Nanobody mutations against a DUF4398 domain-containing protein

A helical glutamine stood out in the site on the target, a DUF4398 domain-containing protein: in the starting model, both CDR1 and CDR2 of the nanobody hydrogen-bonded to it. All structures, and all verdicts on whether a mutation helped, hurt or spared binding, were computed rather than measured.

Target sequence: MSIRWMMAAGLAALTLSGCASNDPAPLEQMRLTEQALEQAKAVGATDDVAELKLAQDKYAAAQIAMTAESYKKARLLAEQAELDARLAESKVLTQKSKDQLGELDKSLKRLRKQLGETD

Starting nanobody: QVQLQESGGGLEQPGGSLRLSCATSGVDLDKYYIGWYRQAPGKQRELVATFLSLGRTYYADFVEGRFTISRDNAKNTVYLQMNGLRPEDTAVYYCHAFRIDLGELEILRYWGQGTQVTVSS

Predicted structure:
């Protein structure tokens, strides 16, 4: 008698968990994606950076999926948006490093010319 | 506490215009995704347009540039300007407020009572 009771309770729990719409809301992934967007903007990424625009579009699509309770879709879109935002950040930082090296090269050429003129 | 009241629905002819209003109370318009859903008889409720975070807005593909969402923060009101109305726009239109609190990791959702829009065929 006790074994059949336990089996019935277990079966009811399994049937409740079978719905595809039961995916949990991806709140922590949404937070990570928003932080990545903020970090990209903080280093100077603008809409001119293709990956920032792509990240913003995917994050908006994730927000729409959140309102529709399509949480698996929201999570996947937010994950993609995070990656694009991190790439946008990396592209801006790489360009800043290239610009700094170019300014150093100009400064070295000026110094060599000045030293040749004094010697 | 949170209240959403729609108004501005009615009967229109094809090509006509209506402006829906959603008066809000207990809602911070800067923190909620506030927008509009519609439900035609025998169909599922579908998103029409909404404000999102970071100054973004969304419009469903079927809107095709005919509707514009706007807001007046001083009046705590969100609007849907509906131009170029078609018979397939006939539905009950619901104001919807949705908040993702990323600090508290929670979701809040509220619905208005709905306002009927009817476009004659």

Numbering runs sequentially along each chain, not by an antibody scheme. Mutations were always in the nanobody, and the partners they touched were target residues. Each step was made on, and compared with, the baseline, the best design so far.

The first step, p.Ser53Asn, replaced a CDR2 serine that hydrogen-bonded to that glutamine, target Gln63. Predicted binding was essentially unchanged, and the baseline stayed. Asn53 found no stable partner, and hydrogen bonds from binder Tyr37 to target Thr67 and from binder Arg56 to the target backbone disappeared. The contacts did not explain why these losses were tolerated.

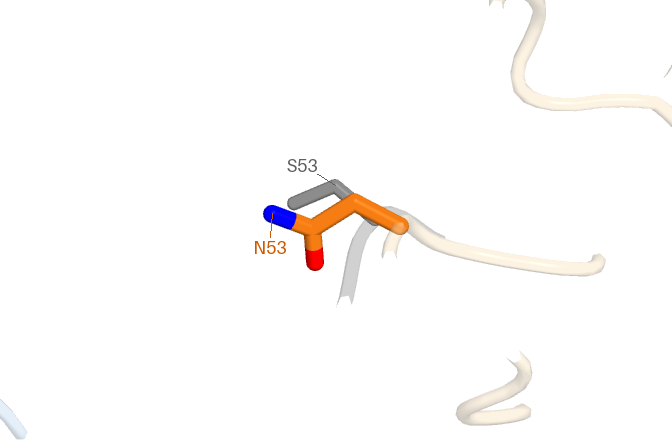
The p.Ser53Asn site, with the old binder overlaid on the new pose, the old side chain gray and the new orange; no target residue (otherwise blue) was near enough to draw. Each close-up shows one of several predicted models, with close polar atoms joined by dashes; the description keeps to bonds found in a majority of the models.

Next came p.Tyr33Leu/p.Arg56Leu. Tyr33 in CDR1 had lain against Gln63 and hydrogen-bonded to it, while Arg56 in CDR2 had bonded to the Gln56 backbone and formed a salt bridge with Asp57. Predicted affinity was higher, and both mutations were kept. In a shifted pose, Leu33 only grazed Gln63 and Thr67, Leu56 rested on Gln56 and Ala60, and binder Ser53 added a backbone hydrogen bond to Gln63. Leucine may have suited the small nonpolar surface at Ala60, although this step did not separate the two mutations.

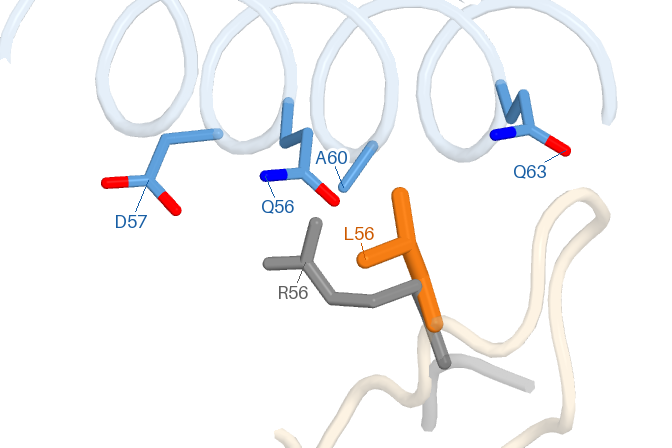
The p.Arg56Leu site with target Gln56, Asp57, Ala60 and Gln63.

In p.Leu52Arg/p.Ile107Thr, the CDR2 leucine had covered Ala60, Gln63 and Ile64, and the CDR3 isoleucine had touched Leu27. The pair underperformed in silico and was dropped. Arg52 kept only Ile64, Thr107 made scant contact, and binder Ser53 lost its bonds to Gln63. Polar side chains probably matched these largely nonpolar patches poorly.

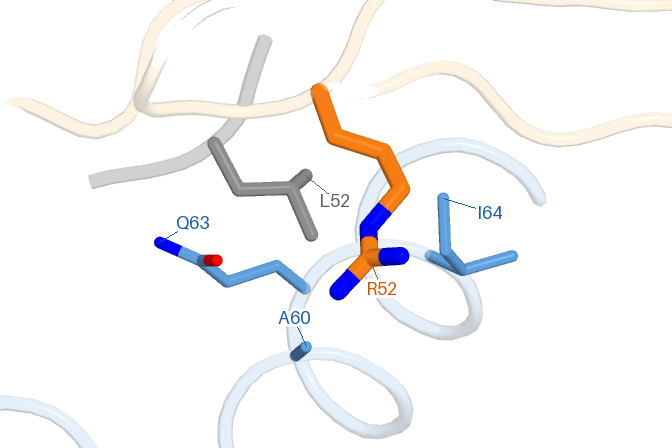
The p.Leu52Arg site with target Ala60, Gln63 and Ile64.

Step four, p.Leu52Ile/p.Leu105Phe, changed the same CDR2 leucine and a CDR3 leucine that touched Leu27. Predicted binding was reduced, so both leucines stayed. Phe105 spread across Leu27, Glu28 and Arg31, but Ile52 reached only Ala60. Branching nearer the backbone may have spoiled the fit at 52, though the phenylalanine could also have been responsible.

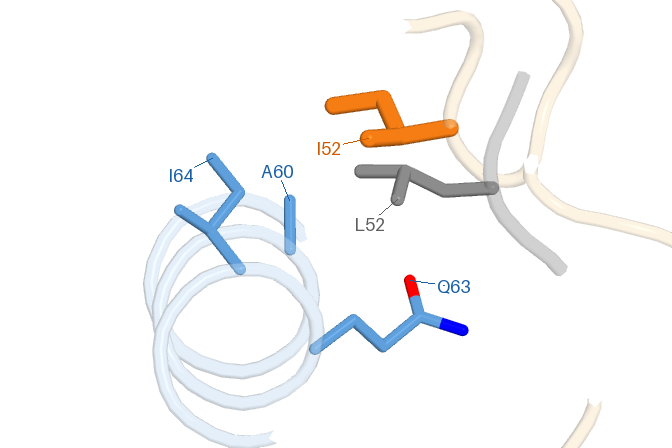
Target Ala60, Gln63 and Ile64 around p.Leu52Ile.

The single mutation p.Phe98Ser removed a CDR3 ring that lay on Met66 and Thr67. It was predicted to impair binding and was not kept. Ser98 merely brushed Thr67. New hydrogen bonds from binder Arg109 to target Tyr71 and the Met66 backbone apparently did not make up for the lost nonpolar cover.

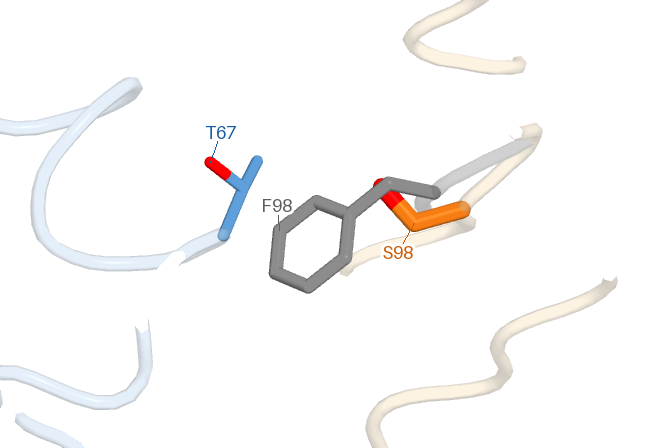
Target Thr67 beside p.Phe98Ser, with the old binder overlaid on the new pose.

Step six repeated p.Ser53Asn, with the serine now bonded to Gln63 through both side chain and backbone. Predicted binding was improved, and Asn53 joined the baseline. It kept the backbone bond and gained a hydrogen bond to Glu34, while binder Ile107 picked up target Met66. The earlier shift in pose had plausibly brought Glu34 within reach of the amide, which would explain why one mutation fared differently in two backgrounds.

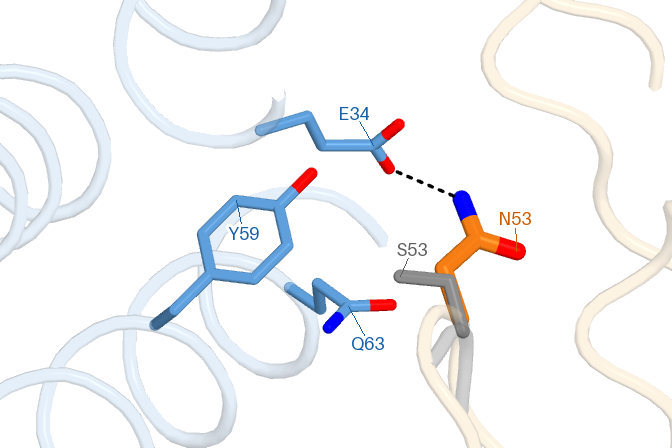
The p.Ser53Asn site with target Glu34, Tyr59 and Gln63.

Both CDR2 residues in p.Thr50Gln/p.Tyr58Leu had faced Ile64, the threonine marginally and the tyrosine closely. Predicted affinity was much lower, and the baseline held. Gln50 had no lasting contact, and although Leu58 still met Ile64, binder Leu47 lost that residue and binder Leu52 lost Ala60 and Gln63. The pair seemed to unsettle the neighbouring packing along this helix.

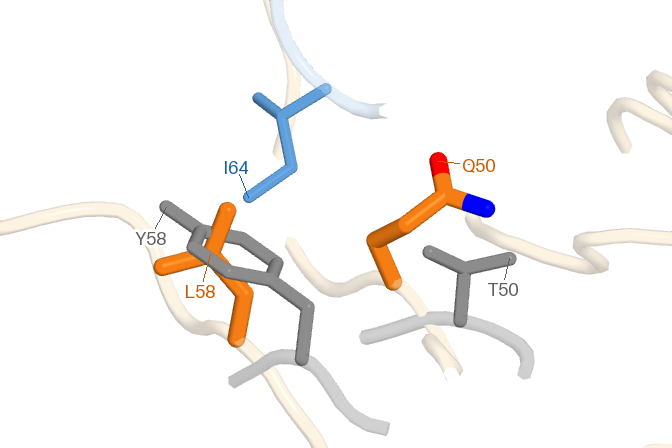
Target Ile64 with p.Thr50Gln/p.Tyr58Leu.

Step eight was p.Phe98Tyr/p.Arg109Leu. Phe98 had covered Met66 and Thr67, and Arg109 in CDR3 had held the Thr67 backbone by a hydrogen bond and Glu69 by a salt bridge. The variant underperformed badly in silico and was discarded. Tyr98 retained the ring's contacts, whereas Leu109 hardly reached Glu69, and binder Leu102 left target Met30 and Glu34. Losing the arginine's polar bonds was a likely cause, but the added hydroxyl could not be ruled out.

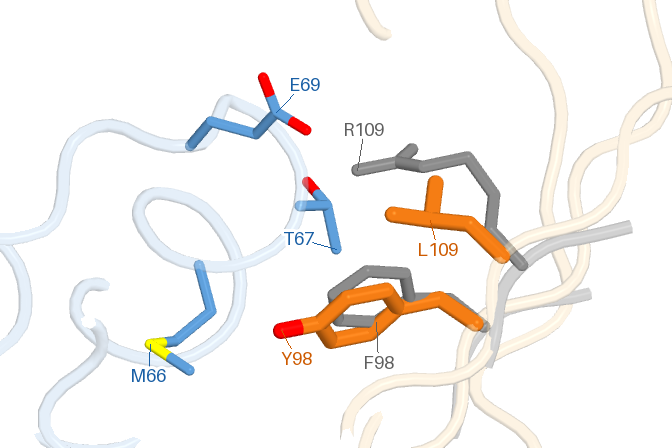
The p.Phe98Tyr/p.Arg109Leu sites with target Met66, Thr67 and Glu69.

With p.Asn53His/p.Arg109Thr, the same arginine was replaced along with the asparagine bonded to Glu34 and Gln63. Predicted binding was sharply reduced, and neither mutation was kept. His53 reproduced the asparagine's bonds, but Thr109 had no stable partner, which again suggested a cost in giving up the long, positively charged side chain at 109.

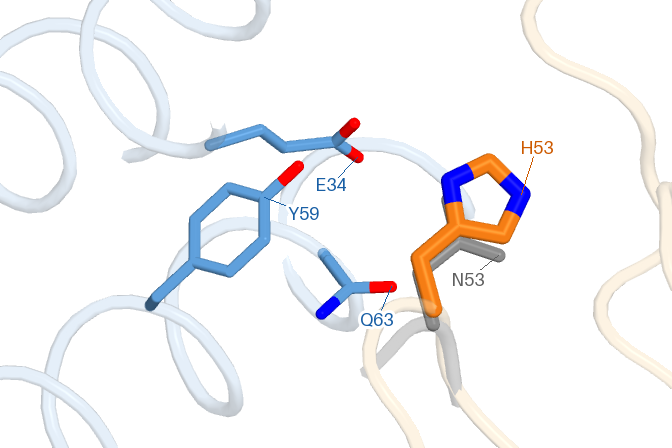
Target Glu34, Tyr59 and Gln63 around p.Asn53His.

Step ten, p.Leu33Tyr, restored the original tyrosine where leucine only skimmed Gln63 and Thr67. Predicted affinity was far lower, so Leu33 remained. Tyr33 regained its packing and hydrogen bond with Gln63, but binder Leu54 lost Glu34 and binder Leu56 lost Gln56 and Ala60. The bulky ring probably held CDR2 away from the target, making a local hydrogen bond a poor trade.

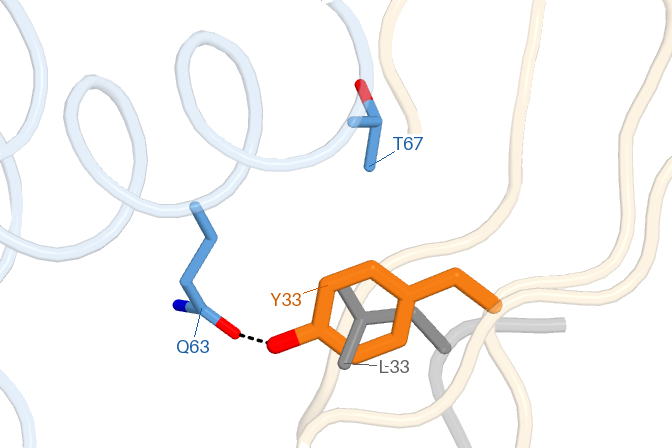
The p.Leu33Tyr site with target Gln63 and Thr67.

In CDR3, p.Ile100Leu/p.Leu102Phe altered an isoleucine that touched Met66 and a leucine that lay across Met30, Arg31 and Glu34. This design outperformed the baseline in silico and replaced it. Both positions kept their partners, with Leu100 adding Leu27 and Met30 and Phe102 adding Leu27. Binder Asn53 also settled against Glu34, while binder Ile107 released Met66. Fuller burial of the target's leucine and methionine patch was the likely benefit of the pair.

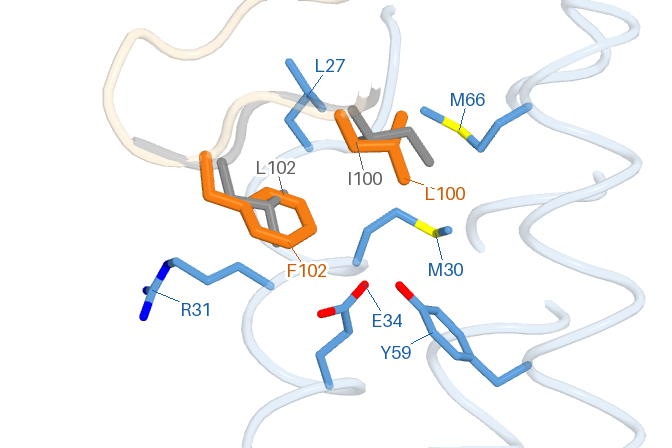
Target Leu27, Met30, Arg31, Glu34 and Met66 around p.Ile100Leu/p.Leu102Phe, with the old binder overlaid on the new pose.

Step twelve, p.Phe98Leu/p.Ile107Ala, shrank the ring over Met66 and Thr67 and the isoleucine against Leu27 and Tyr71. It was predicted to impair binding and was set aside. Leu98 preserved the ring's partners, but Ala107 scarcely reached Leu27, and binder Leu47 and Leu52 slipped off target Ile64. Alanine may have been too short for this edge of the site.

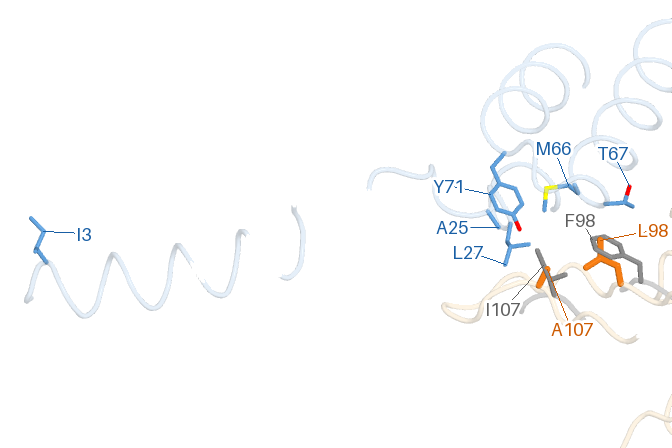
The p.Phe98Leu/p.Ile107Ala sites with target Leu27, Met66, Thr67 and Tyr71.

Then came p.Leu54Gly/p.Phe102Leu. Leu54 in CDR2 had nestled among Glu34, Leu37, Glu38 and Tyr59, and Phe102 had spanned Leu27, Met30, Arg31 and Glu34. Predicted binding was greatly reduced, and the baseline stood. Gly54 made no persistent contact, while Leu102 lost Leu27 but gained a backbone hydrogen bond to Arg31. Emptying the space at 54, and perhaps loosening the loop with glycine, probably contributed.

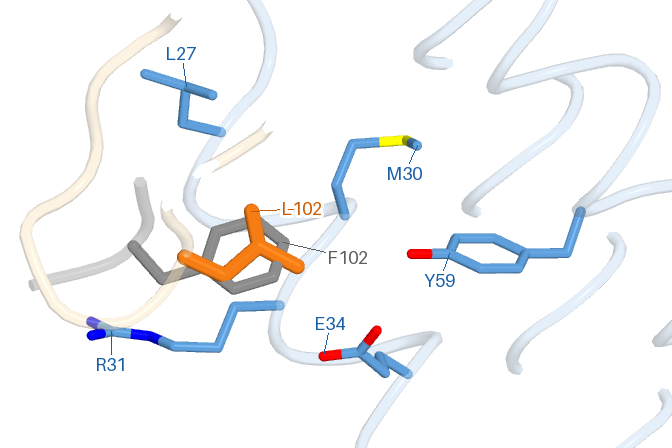
Target Leu27, Met30, Arg31 and Glu34 around p.Phe102Leu.

Step fourteen, p.Phe98Lys/p.Ile107Phe, revisited the ring on Met66 and Thr67 and the isoleucine on Leu27 and Tyr71. Predicted affinity was lower, and the pair was dropped. Lys98 only grazed Thr67, and Phe107 lay on Met66 instead. Binder Leu100 lost Leu27 and Met66, and binder Tyr37 its bond to Thr67. Either the charge or the relocated bulk could have disturbed the nonpolar cluster.

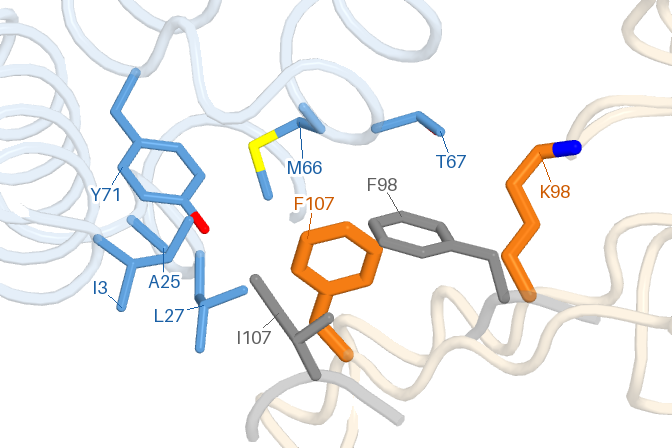
The p.Phe98Lys/p.Ile107Phe sites with target Leu27, Met66, Thr67 and Tyr71.

In p.Leu54Val/p.Tyr58Lys, the leucine had sat among Glu34, Leu37, Glu38 and Tyr59, and the tyrosine against Ile64. The combination was predicted to impair binding severely and went no further. Lys58 still touched Ile64, but Val54 had no stable partner, and binder Asn53 lost hold of Glu34. Valine, like glycine, seemed too short at 54, though neither was tested alone.

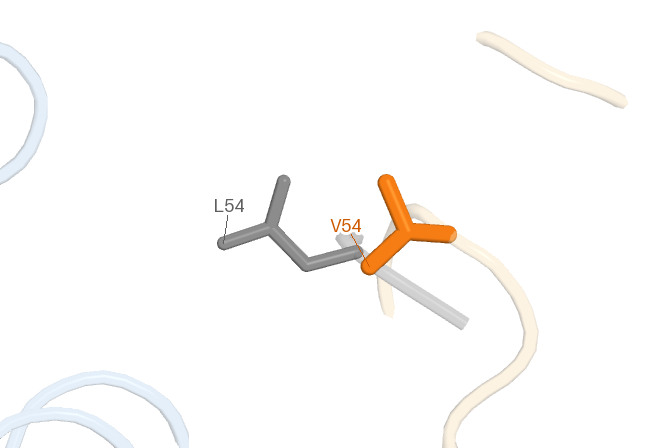
The p.Leu54Val site, with the old binder overlaid on the new pose and no target residue near enough to draw.

Step sixteen, p.Phe98Gly/p.Leu100Phe, replaced the ring on Met66 and Thr67 and the leucine on Leu27, Met30 and Met66. Predicted binding was about the same, so the baseline was retained. Gly98 lost contact, while Phe100 kept the leucine's partners and added Gln63. Binder Ile107 gained Met66, Tyr37 lost its bond to Thr67, and Arg109 traded its salt bridge for contacts with Thr67 and the Met66 backbone. A larger neighbour may have compensated for the missing ring at 98.

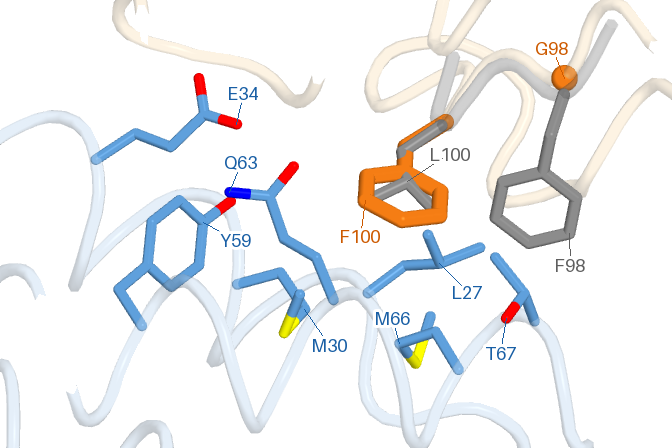
Target Leu27, Met30, Gln63, Met66 and Thr67 around p.Phe98Gly/p.Leu100Phe.

With p.Glu106Asp/p.Arg109Met, a CDR3 glutamate that skimmed Leu27 changed together with the arginine bonded to Thr67 and Glu69. The variant underperformed in silico and was not adopted. Asp106 remained peripheral, and Met109 leaned on Thr67 without either polar bond. Methionine offered length but no charge, which was probably insufficient.

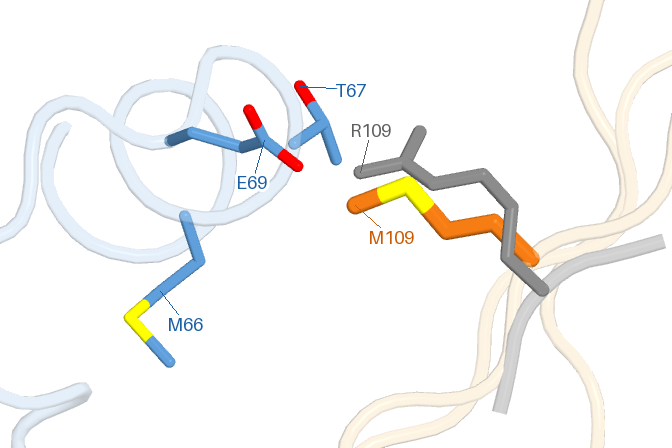
The p.Arg109Met site with target Met66, Thr67 and Glu69.

Step eighteen, p.Asn53Lys/p.Tyr58Thr, replaced the asparagine linking Glu34 and Gln63 and the tyrosine on Ile64. Predicted binding was reduced, leaving the baseline in place. Lys53 stayed with Gln63 and, despite its positive charge, did not pair with Glu34. Thr58 kept Ile64, but binder Leu47 lost it, and binder Arg109 lost its salt bridge. The cost may have been spread across the interface.

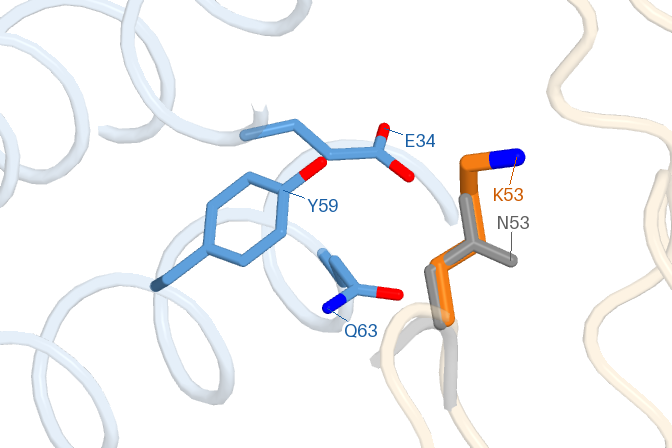
Target Glu34, Tyr59 and Gln63 around p.Asn53Lys.

In p.Phe102Leu/p.Ile107Gln, the ring had covered Leu27, Met30, Arg31 and Glu34, and the isoleucine Leu27 and Tyr71. Predicted affinity was lower, and neither mutation was kept. The pose shifted, leaving Leu102 just brushing Leu27, Gln107 without a stable partner, and binder Leu100 off Leu27. The nonpolar CDR3 side chains appeared to depend on one another for their seating.

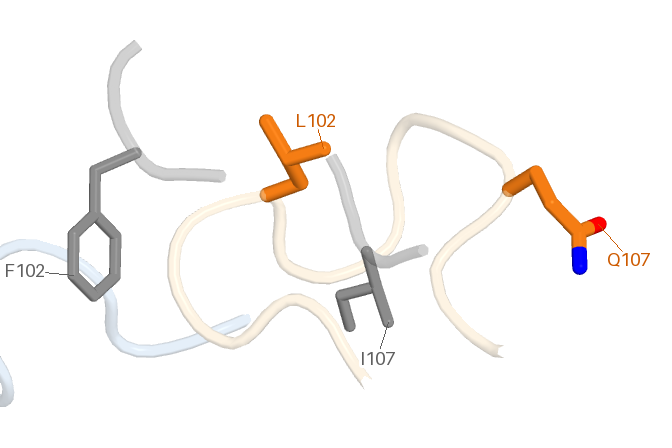
The p.Phe102Leu/p.Ile107Gln sites, with the old binder overlaid on the new pose and no target residue near enough to draw.

The best design overall came from step eleven and carried p.Tyr33Leu/p.Ser53Asn/p.Arg56Leu/p.Ile100Leu/p.Leu102Phe. It far outperformed the starting nanobody in silico, and its interface was modelled with confidence.

Final nanobody: QVQLQESGGGLEQPGGSLRLSCATSGVDLDKYLIGWYRQAPGKQRELVATFLNLGLTYYADFVEGRFTISRDNAKNTVYLQMNGLRPEDTAVYYCHAFRLDFGELEILRYWGQGTQVTVSS

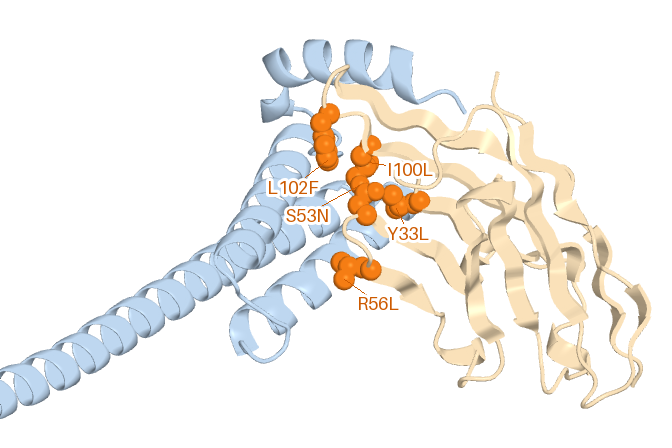
The whole final complex, with the target pale blue, the binder pale orange and side chains that differ from the start as orange spheres.

The predictions favored broad nonpolar cover of the target's helices. In CDR3, that meant Leu100, Phe102, Leu105 and Ile107 around target Leu27 and its neighbours, and Phe98 over Met66 and Thr67; replacing that ring was tolerated only when position 100 gained one. In CDR2, it meant Leu52 and Leu56 around target Ala60, a full-length Leu54 reaching Leu37 and Tyr59, and Tyr58 joining framework Leu47 on Ile64. The favored polar anchors were binder Asn53 between Glu34 and Gln63, Tyr37 on Thr67, and Arg109 on Glu69 and the Thr67 backbone.

The clearest things to avoid, each tested alone, were tyrosine in place of binder Leu33 and serine at 98. On the less certain evidence of paired mutations, the predictions also disfavored shortening Leu54, replacing Leu52, Tyr58 or Arg109, and making position 107 small, polar or aromatic.